# Substitutions in a nanobody against a hemerythrin domain-containing protein

The target was a hemerythrin domain-containing protein from a Fulvivirga species.

Target sequence: MRRHPSLIPLSRFHRSILFVALMVKKNAPAIQGYPTLLEDKTAYAFDFYNEKLKKHFEVEQQILFPQIAGKDQALDELIREMVQERVHLDNLFMKLQSRNVSEKQLNHLGNTLEKHIRKEERIFFQKIQQVFTSEELDQLKL

Starting nanobody, numbered sequentially along the chain: QVQLQESGGGLVQAGGSLRLSCAASGSTIINGAAGWYRQAPGKQREFVAISYKELALYAGSVKGRFTISRDNAKNTVYLQMNSLEPEDTAVYYCNVFRNGVEYWGQGTQVTVSA

Backbone model:
């Protein structure tokens, strides 16, 4: 199913999130200009959270979710699941502030973030497009 | 460890209002998601409302009639229920999700008479 134009800007940013999730994992590829050491990966992840990811989550939660909630029971359950996953992710990212984080903890964060974003794209956004008409999605204020 | 205590349930006539309260103890709920669920006899427990940070979302059946709110100073979550209908009759459960763990209250009965 093709991504509706109103959701494309969010999906485009999800690609950036997936790249960050990859780069903080245990077996991240070595790419010039990106961190390889645990401490550098931790700082990279925490900076991305504070500078970009938190705002992206806020847009989805404060602007997208209220416009799509209440129309479909299965979609409302997915929204609840997304919110619970965001609570967990926010907690994992905030633990990075101490800089006392193991490789296992950072790898878990990367895997958890990737799983969440892929669920958002493959299940959640697909369900939104199934429940709402193209005309209704044109009216989204993002 | 979070412990939840609900109050405010009772019997009300159709068209009336009730305010449910859920007092949390043990830990603050400010960094968690808080919500309300309900279960009518013979039915599955259903989502009513959830709050996290500035987010407040509602099931379609209660949207526009119910309002979830929280008072962080009192560590308490509220559900204001207006324009109540007999179909709203259920046991209402407070729910908090924090640090990967889901906590539930014991429930409070709401009965809406015709």
């Amino acid at each position: 199913m093709r991504r509706h134009p109103s959701l494309i800007p969010l999906s485009r940013f999800h690609r950036s999130i997936l790249f960050v999730a990859l780069m903080v994992k245990k077996n991240a590829p070595a790419i010039q200009g990106y961190p390889t050491l645990l401490e550098d990966k931790t700082a990279y992840a925490f900076d991305f959270y504070n500078e970009k990811l938190k705002k992206h989550f806020e847009v989805e939660q404060q602007i997208l979710f209220p416009q799509i909630a209440g129309k479909d029971q299965a979609l409302d359950e997915l929204i609840r699941e997304m919110v619970q996953e965001r609570v967990h992710l926010d907690n994992l990212f905030m633990k990075l502030q101490s800089r006392n984080v193991s490789e296992k903890q950072l790898n878990h964060l990367g895997n958890t973030l990737e799983k969440h974003i892929r669920k958002e794209e493959r299940i959640f956004f697909q369900k939104i497009q199934q429940v709402f008409t193209s005309e209704e999605l044109d009216q989204l204020k993002l | 460890q979070v412990q939840l205590q609900e109050s405010g349930g009772g019997l009300v006539q159709a068209g009336g209002s009730l305010r449910l309260s859920c007092a949390a103890s043990g830990s603050t709920i400010i960094n968690g998601a808080a919500g309300w669920y309900r279960q009518a006899p013979g039915k599955q427990r259903e989502f009513v409302a959830i709050s996290y940070k500035e987010l407040a979302l509602y099931a379609g059946s209660v949207k526009g009639r119910f309002t979830i709110s929280r008072d962080n100073a009192k560590n308490t979550v509220y559900l204001q229920m207006n324009s109540l209908e007999p179909e709203d009759t259920a046991v209402y459960y407070c729910n908090v999700f924090r640090n990967g763990v889901e906590y539930w209250g014991q429930g409070t009965q709401v009965t809406v008479s015709a």

All structures and effects were computed predictions, and none was confirmed by experiment.

## Y to F at position 52, L to G at position 57

In the binder's CDR2, Y52 lay against target V83 and V87 and hydrogen-bonded to D90, while L57 rested on target F65 and P66. For the two substitutions together, the predicted binding verdict was strongly unfavorable, and the starting sequence remained the working design. The variant could not be placed reliably. Losing either the hydroxyl or the leucine side chain may have been responsible.

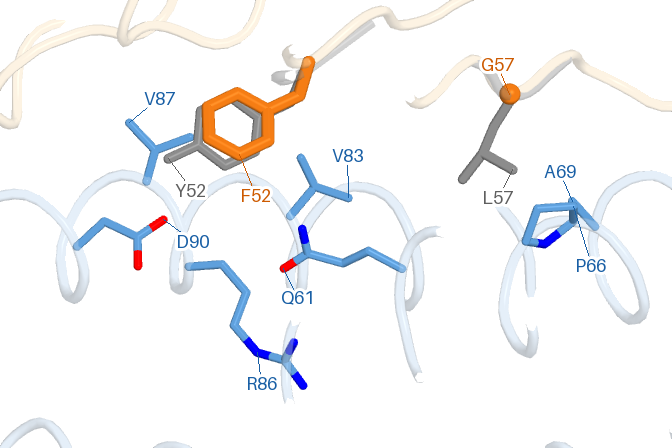
Y to F at position 52 and L to G at position 57, overlaid on the earlier pose, with old side chains gray, new ones orange and target residues, including P66, V83 and D90, blue. The close-ups each come from a single predicted structure, whose polar contacts are dashed; the description keeps to bonds found in a majority of the models.

## G to A at position 100

Binder G100, in CDR3, had no consistent contact with the target. With alanine, the modelled complex seemed about as tightly bound, and glycine was retained. The new methyl group reached target H88, apparently too small a contact to matter.

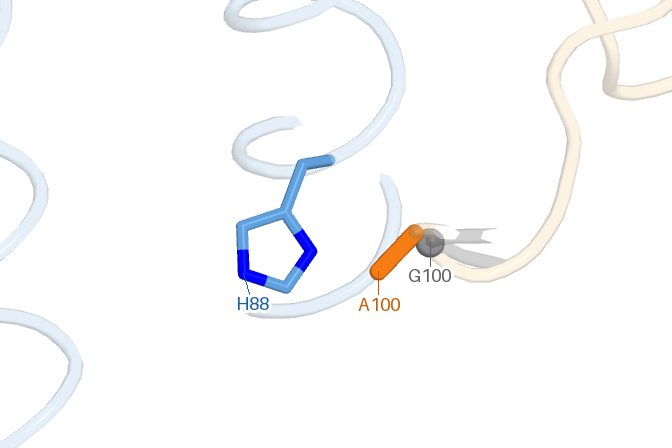
G to A at position 100, with target H88.

## L to F at position 55, A to P at position 59, R to I at position 98

Binder L55 touched target Q61 and V83, A59 grazed target G70 and D76, and R98 had no regular partner. The predicted change in binding was an increase, and all three substitutions entered the working design.

F55 added target Q62, P59 grazed only G70, and I98 stayed clear of the target. Binder F47, I50 and Y52 gained packing against target D76, R80 and D90, respectively, while binder E54 left Q62. The larger ring may have improved the fit, but its effect was not isolated.

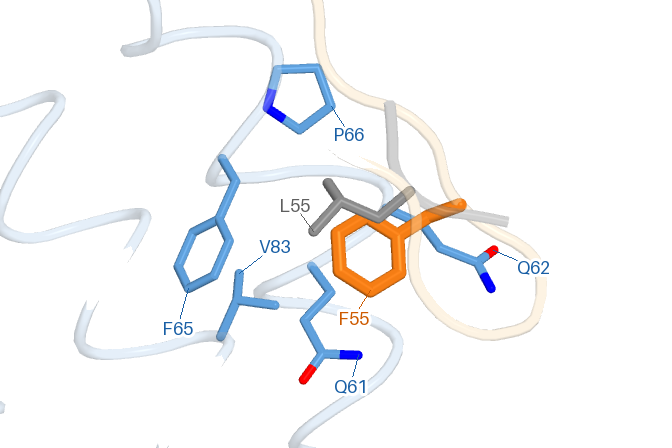
L to F at position 55, with target residues including Q61, Q62 and V83.

## F to L at position 55, Y to F at position 58

Binder F55 contacted target Q61, Q62 and V83, whereas Y58 only brushed target A69. Under these substitutions, predicted affinity hardly moved, and neither was kept. F58 still brushed A69, and binder E54 regained target Q62 as L55 released it. This exchange suggested that the ring at position 55 was dispensable.

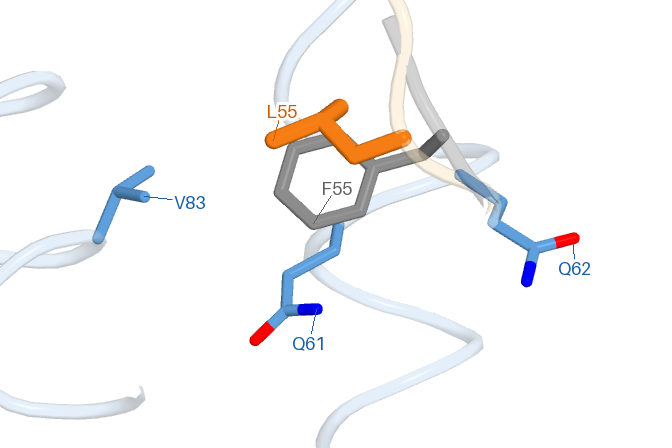
F to L at position 55, with target Q61, Q62 and V83.

## F to K at position 97

Binder F97, in CDR3, lay on Q84 and V87 of a target helix. The computed verdict on lysine was unfavorable, so phenylalanine stayed. K97 scarcely reached either residue, the pose shifted, and binder L57 moved from target F65 and P66 to I79. A flexible, charged chain probably covered this partly nonpolar patch less well than a ring.

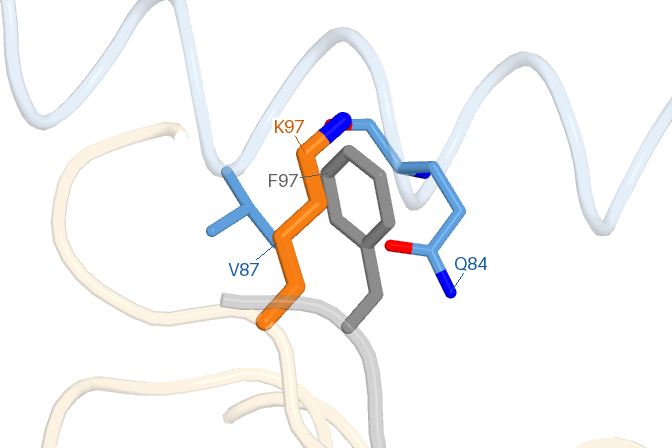
F to K at position 97, with target Q84 and V87.

## Y to W at position 52, L to R at position 57, E to Y at position 102

Binder Y52 engaged target V83, V87 and D90, and L57 met target F65 and P66. Binder E102 formed a salt bridge with target R80 and a hydrogen bond to Q84. With all three replaced, the predicted complex seemed far more loosely bound, and the design was dropped. No dependable pose emerged to separate the effects of added bulk and altered charge.

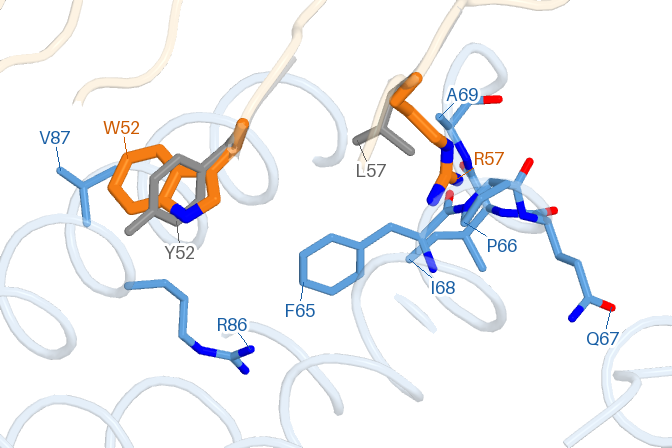
Y to W at position 52 and L to R at position 57, overlaid on the earlier pose near target F65, P66, R86 and V87.

## I to S at position 30, G to N at position 100

Neither binder I30, in CDR1, nor G100 touched the target consistently. Predicted binding increased, and this became the working design. N100 settled against target H88 and binder L57 gained target A69, while S30 remained outside the interface. Asparagine may have suited the polar histidine better than alanine had, although an indirect effect of serine was also possible.

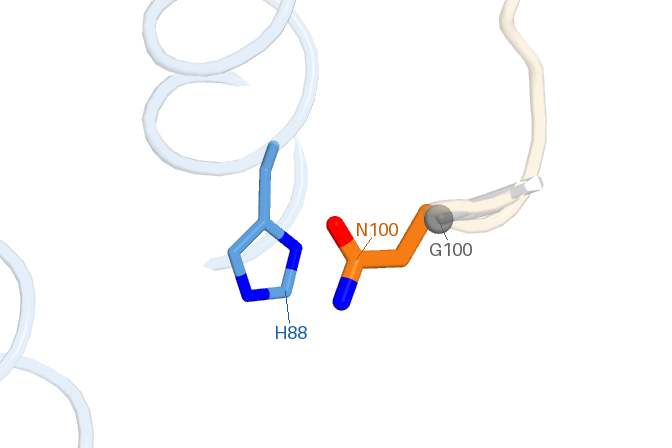
G to N at position 100, with target H88.

## N to Q at position 31, Y to L at position 52, L to E at position 57

Binder N31 skimmed target V87, Y52 contacted target V83, R86, V87 and D90, and L57 covered target F65, P66 and A69. Under these substitutions, expected affinity moved sharply downward, and none was retained. The pose was uncertain, but losing the tyrosine and bringing a charge to a nonpolar patch were both plausible causes.

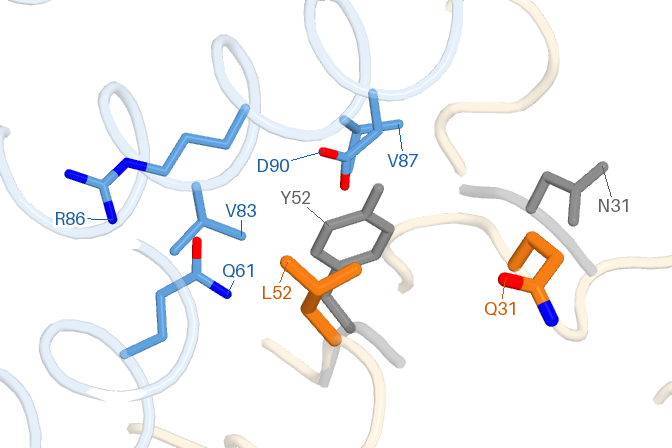
Y to L at position 52 and N to Q at position 31, near target V83, V87 and D90.

## I to T at position 50, L to I at position 57

Binder I50 leaned on target R80, and L57 on target F65, P66 and A69. The predicted verdict on this pair was unfavorable, leaving the working design unchanged. T50 made no lasting contact, and I57 kept only F65. Both the smaller threonine and the differently branched isoleucine probably reduced nonpolar packing.

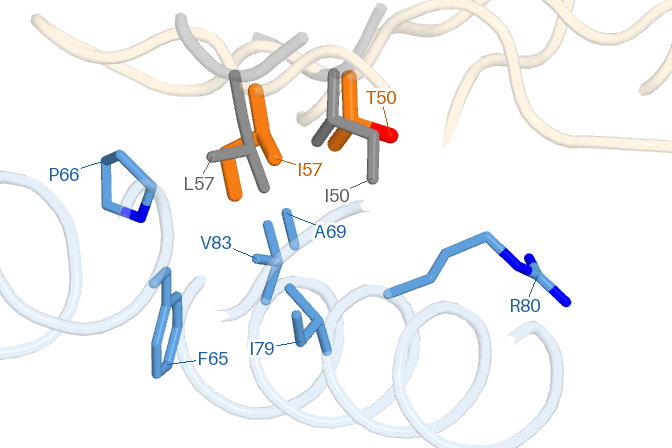
L to I at position 57 and I to T at position 50, near target F65, P66, A69 and R80.

## N to F at position 31, Y to E at position 52, N to T at position 100

Binder N31 grazed target V87, Y52 lay along that helix and bonded to target D90, and N100 met target H88. With the substitutions, the modelled complex seemed much more loosely bound, and they were discarded.

F31 found no stable partner, T100 only brushed target Q84 and H88, and E52 kept the two valines but lost R86 and D90. Binder K53 also lost its salt bridge to D90. Repulsion between the new glutamate and the target aspartate may have contributed.

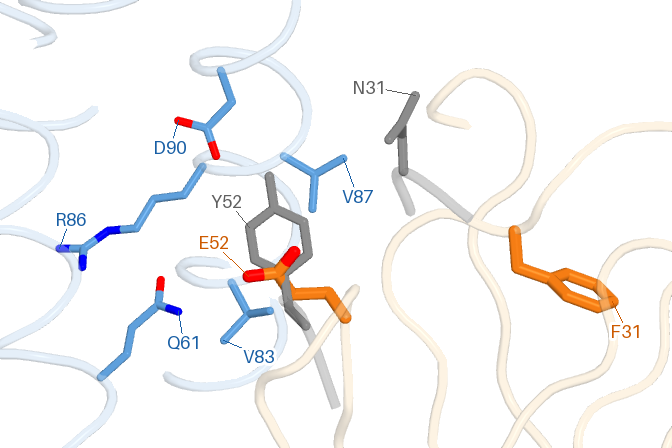
Y to E at position 52 and N to F at position 31, near target V83, V87 and D90.

## Y to K at position 52, F to L at position 55, F to Y at position 97

Binder Y52 touched target V83, R86, V87 and D90, F55 met target Q61 and V83, and F97 covered target Q84 and V87. Computed binding decreased, and the working design stood.

K52 preserved the packing and formed a salt bridge with D90, but binder K53 lost its own, so one bridge may simply have replaced another. L55 traded V83 for target Q62, and Y97 kept both partners.

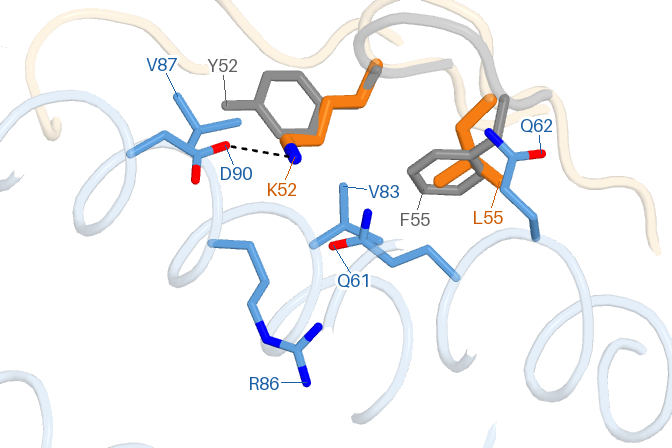
Y to K at position 52 and F to L at position 55, near target Q61, Q62, V83 and D90.

## F to S at position 97, N to S at position 100

Binder F97 and N100 together covered target Q84, V87 and H88. Under the two serines, predicted affinity fell steeply, and neither was carried forward. S100 retained H88 and added a hydrogen bond to it, but S97 hardly reached Q84 or V87. As with lysine at position 97, loss of the ring was the likelier explanation.

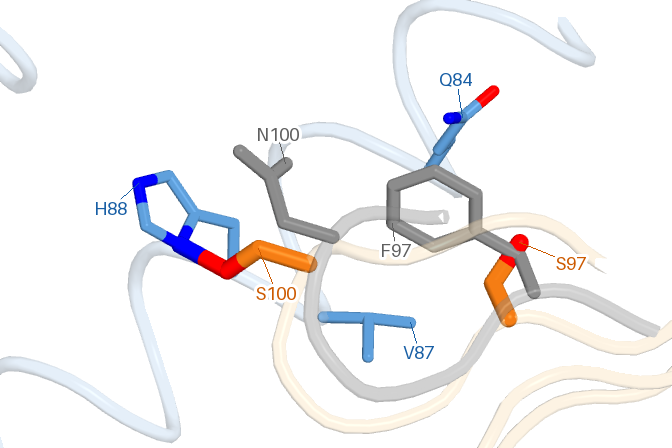
F to S at position 97 and N to S at position 100, with target Q84, V87 and H88.

## Y to R at position 52, F to P at position 55

Binder Y52 spanned target V83, R86, V87 and D90, while F55 touched target Q61 and V83. The computed verdict was strongly unfavorable, and the design was set aside. R52 kept all the tyrosine's partners and formed a salt bridge with D90, so its contacts did not explain the decline. P55 touched only target Q62, and proline may also have constrained the loop.

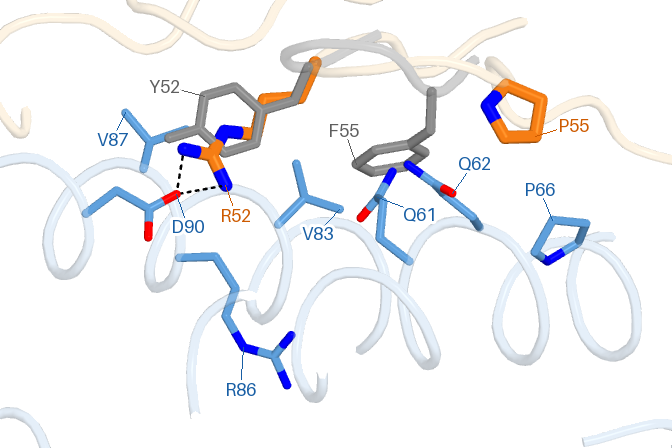
Y to R at position 52 and F to P at position 55, near target Q62, V83 and D90.

## Y to R at position 52, F to H at position 97

Binder Y52 and F97 both lay on target V87, with Y52 also contacting target V83, R86 and D90, and F97 target Q84. With both replaced, the predicted complex seemed far more loosely bound, so both were restored.

R52 formed a backbone hydrogen bond with target Q61 and a salt bridge with D90, while binder K53 lost its bridge. H97 kept only Q84. The new polar contacts apparently could not offset the lost packing.

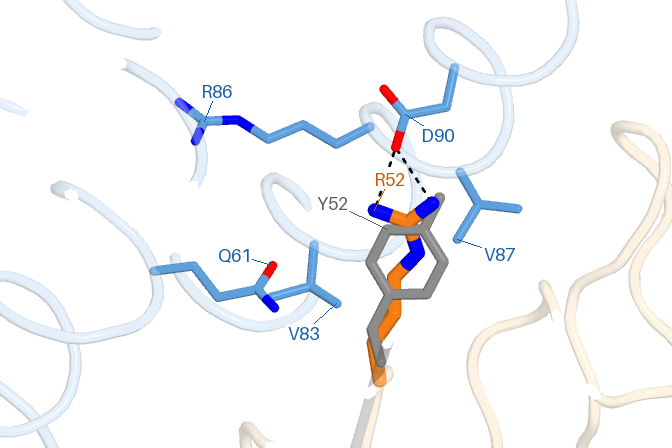
Y to R at position 52, near target Q61, V83, V87 and D90.

## I to F at position 50

Binder I50 contacted only target R80. Predicted binding increased with phenylalanine, which entered the working design. F50 covered target R80, V83 and Q84. Binder F47 and L57 also gained R80, and F55 reached target I79. Broader packing along the helix probably outweighed the losses, which included the salt bridge from binder E102 to R80.

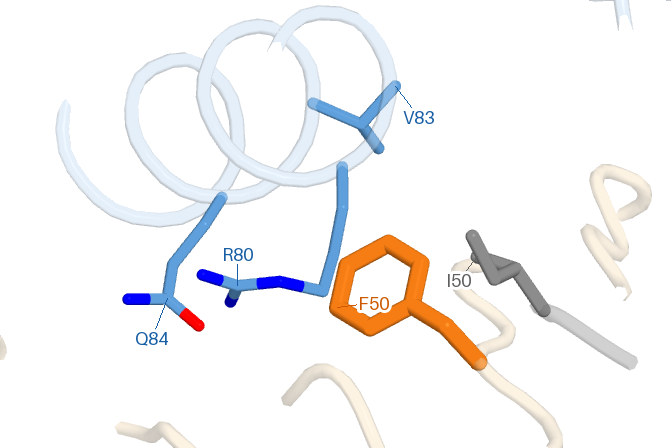
I to F at position 50, with target R80, V83 and Q84.

## The resulting design and the target's preferences

This last design was the best overall, with a confidently modelled interface and far better predicted binding than the start. It carried the new residues S30, F50, F55, P59, I98 and N100.

Final sequence: QVQLQESGGGLVQAGGSLRLSCAASGSTISNGAAGWYRQAPGKQREFVAFSYKEFALYPGSVKGRFTISRDNAKNTVYLQMNSLEPEDTAVYYCNVFINNVEYWGQGTQVTVSA

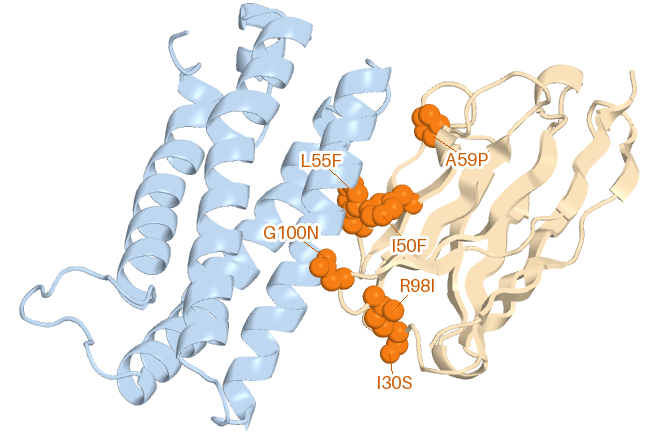
The final complex, with the target pale blue, the binder pale orange and side chains that differ from the start as orange spheres.

The predictions favored aromatic side chains along the target helix from R80 to D90. Single substitutions supported phenylalanine at binder position 50, over target R80, V83 and Q84, and at position 97, over Q84 and V87. Binder Y52 combined packing on the valines with a hydrogen bond to target D90, beside the salt bridge from binder K53. Binder L57 supplied nonpolar packing, ultimately against target I79 and R80. Every design replacing Y52 or L57 fared worse, although each also carried other substitutions.

Around this core, binder Y37 and F47 engaged target R80, position 55 appeared to accept leucine or phenylalanine, and asparagine at position 100 was a plausible partner for target H88. The predictions argued against small or charged residues at position 97, against designs that shrank position 50 or put proline at position 55, and against exchanging Y52 or L57 for a charge, even when a new salt bridge formed.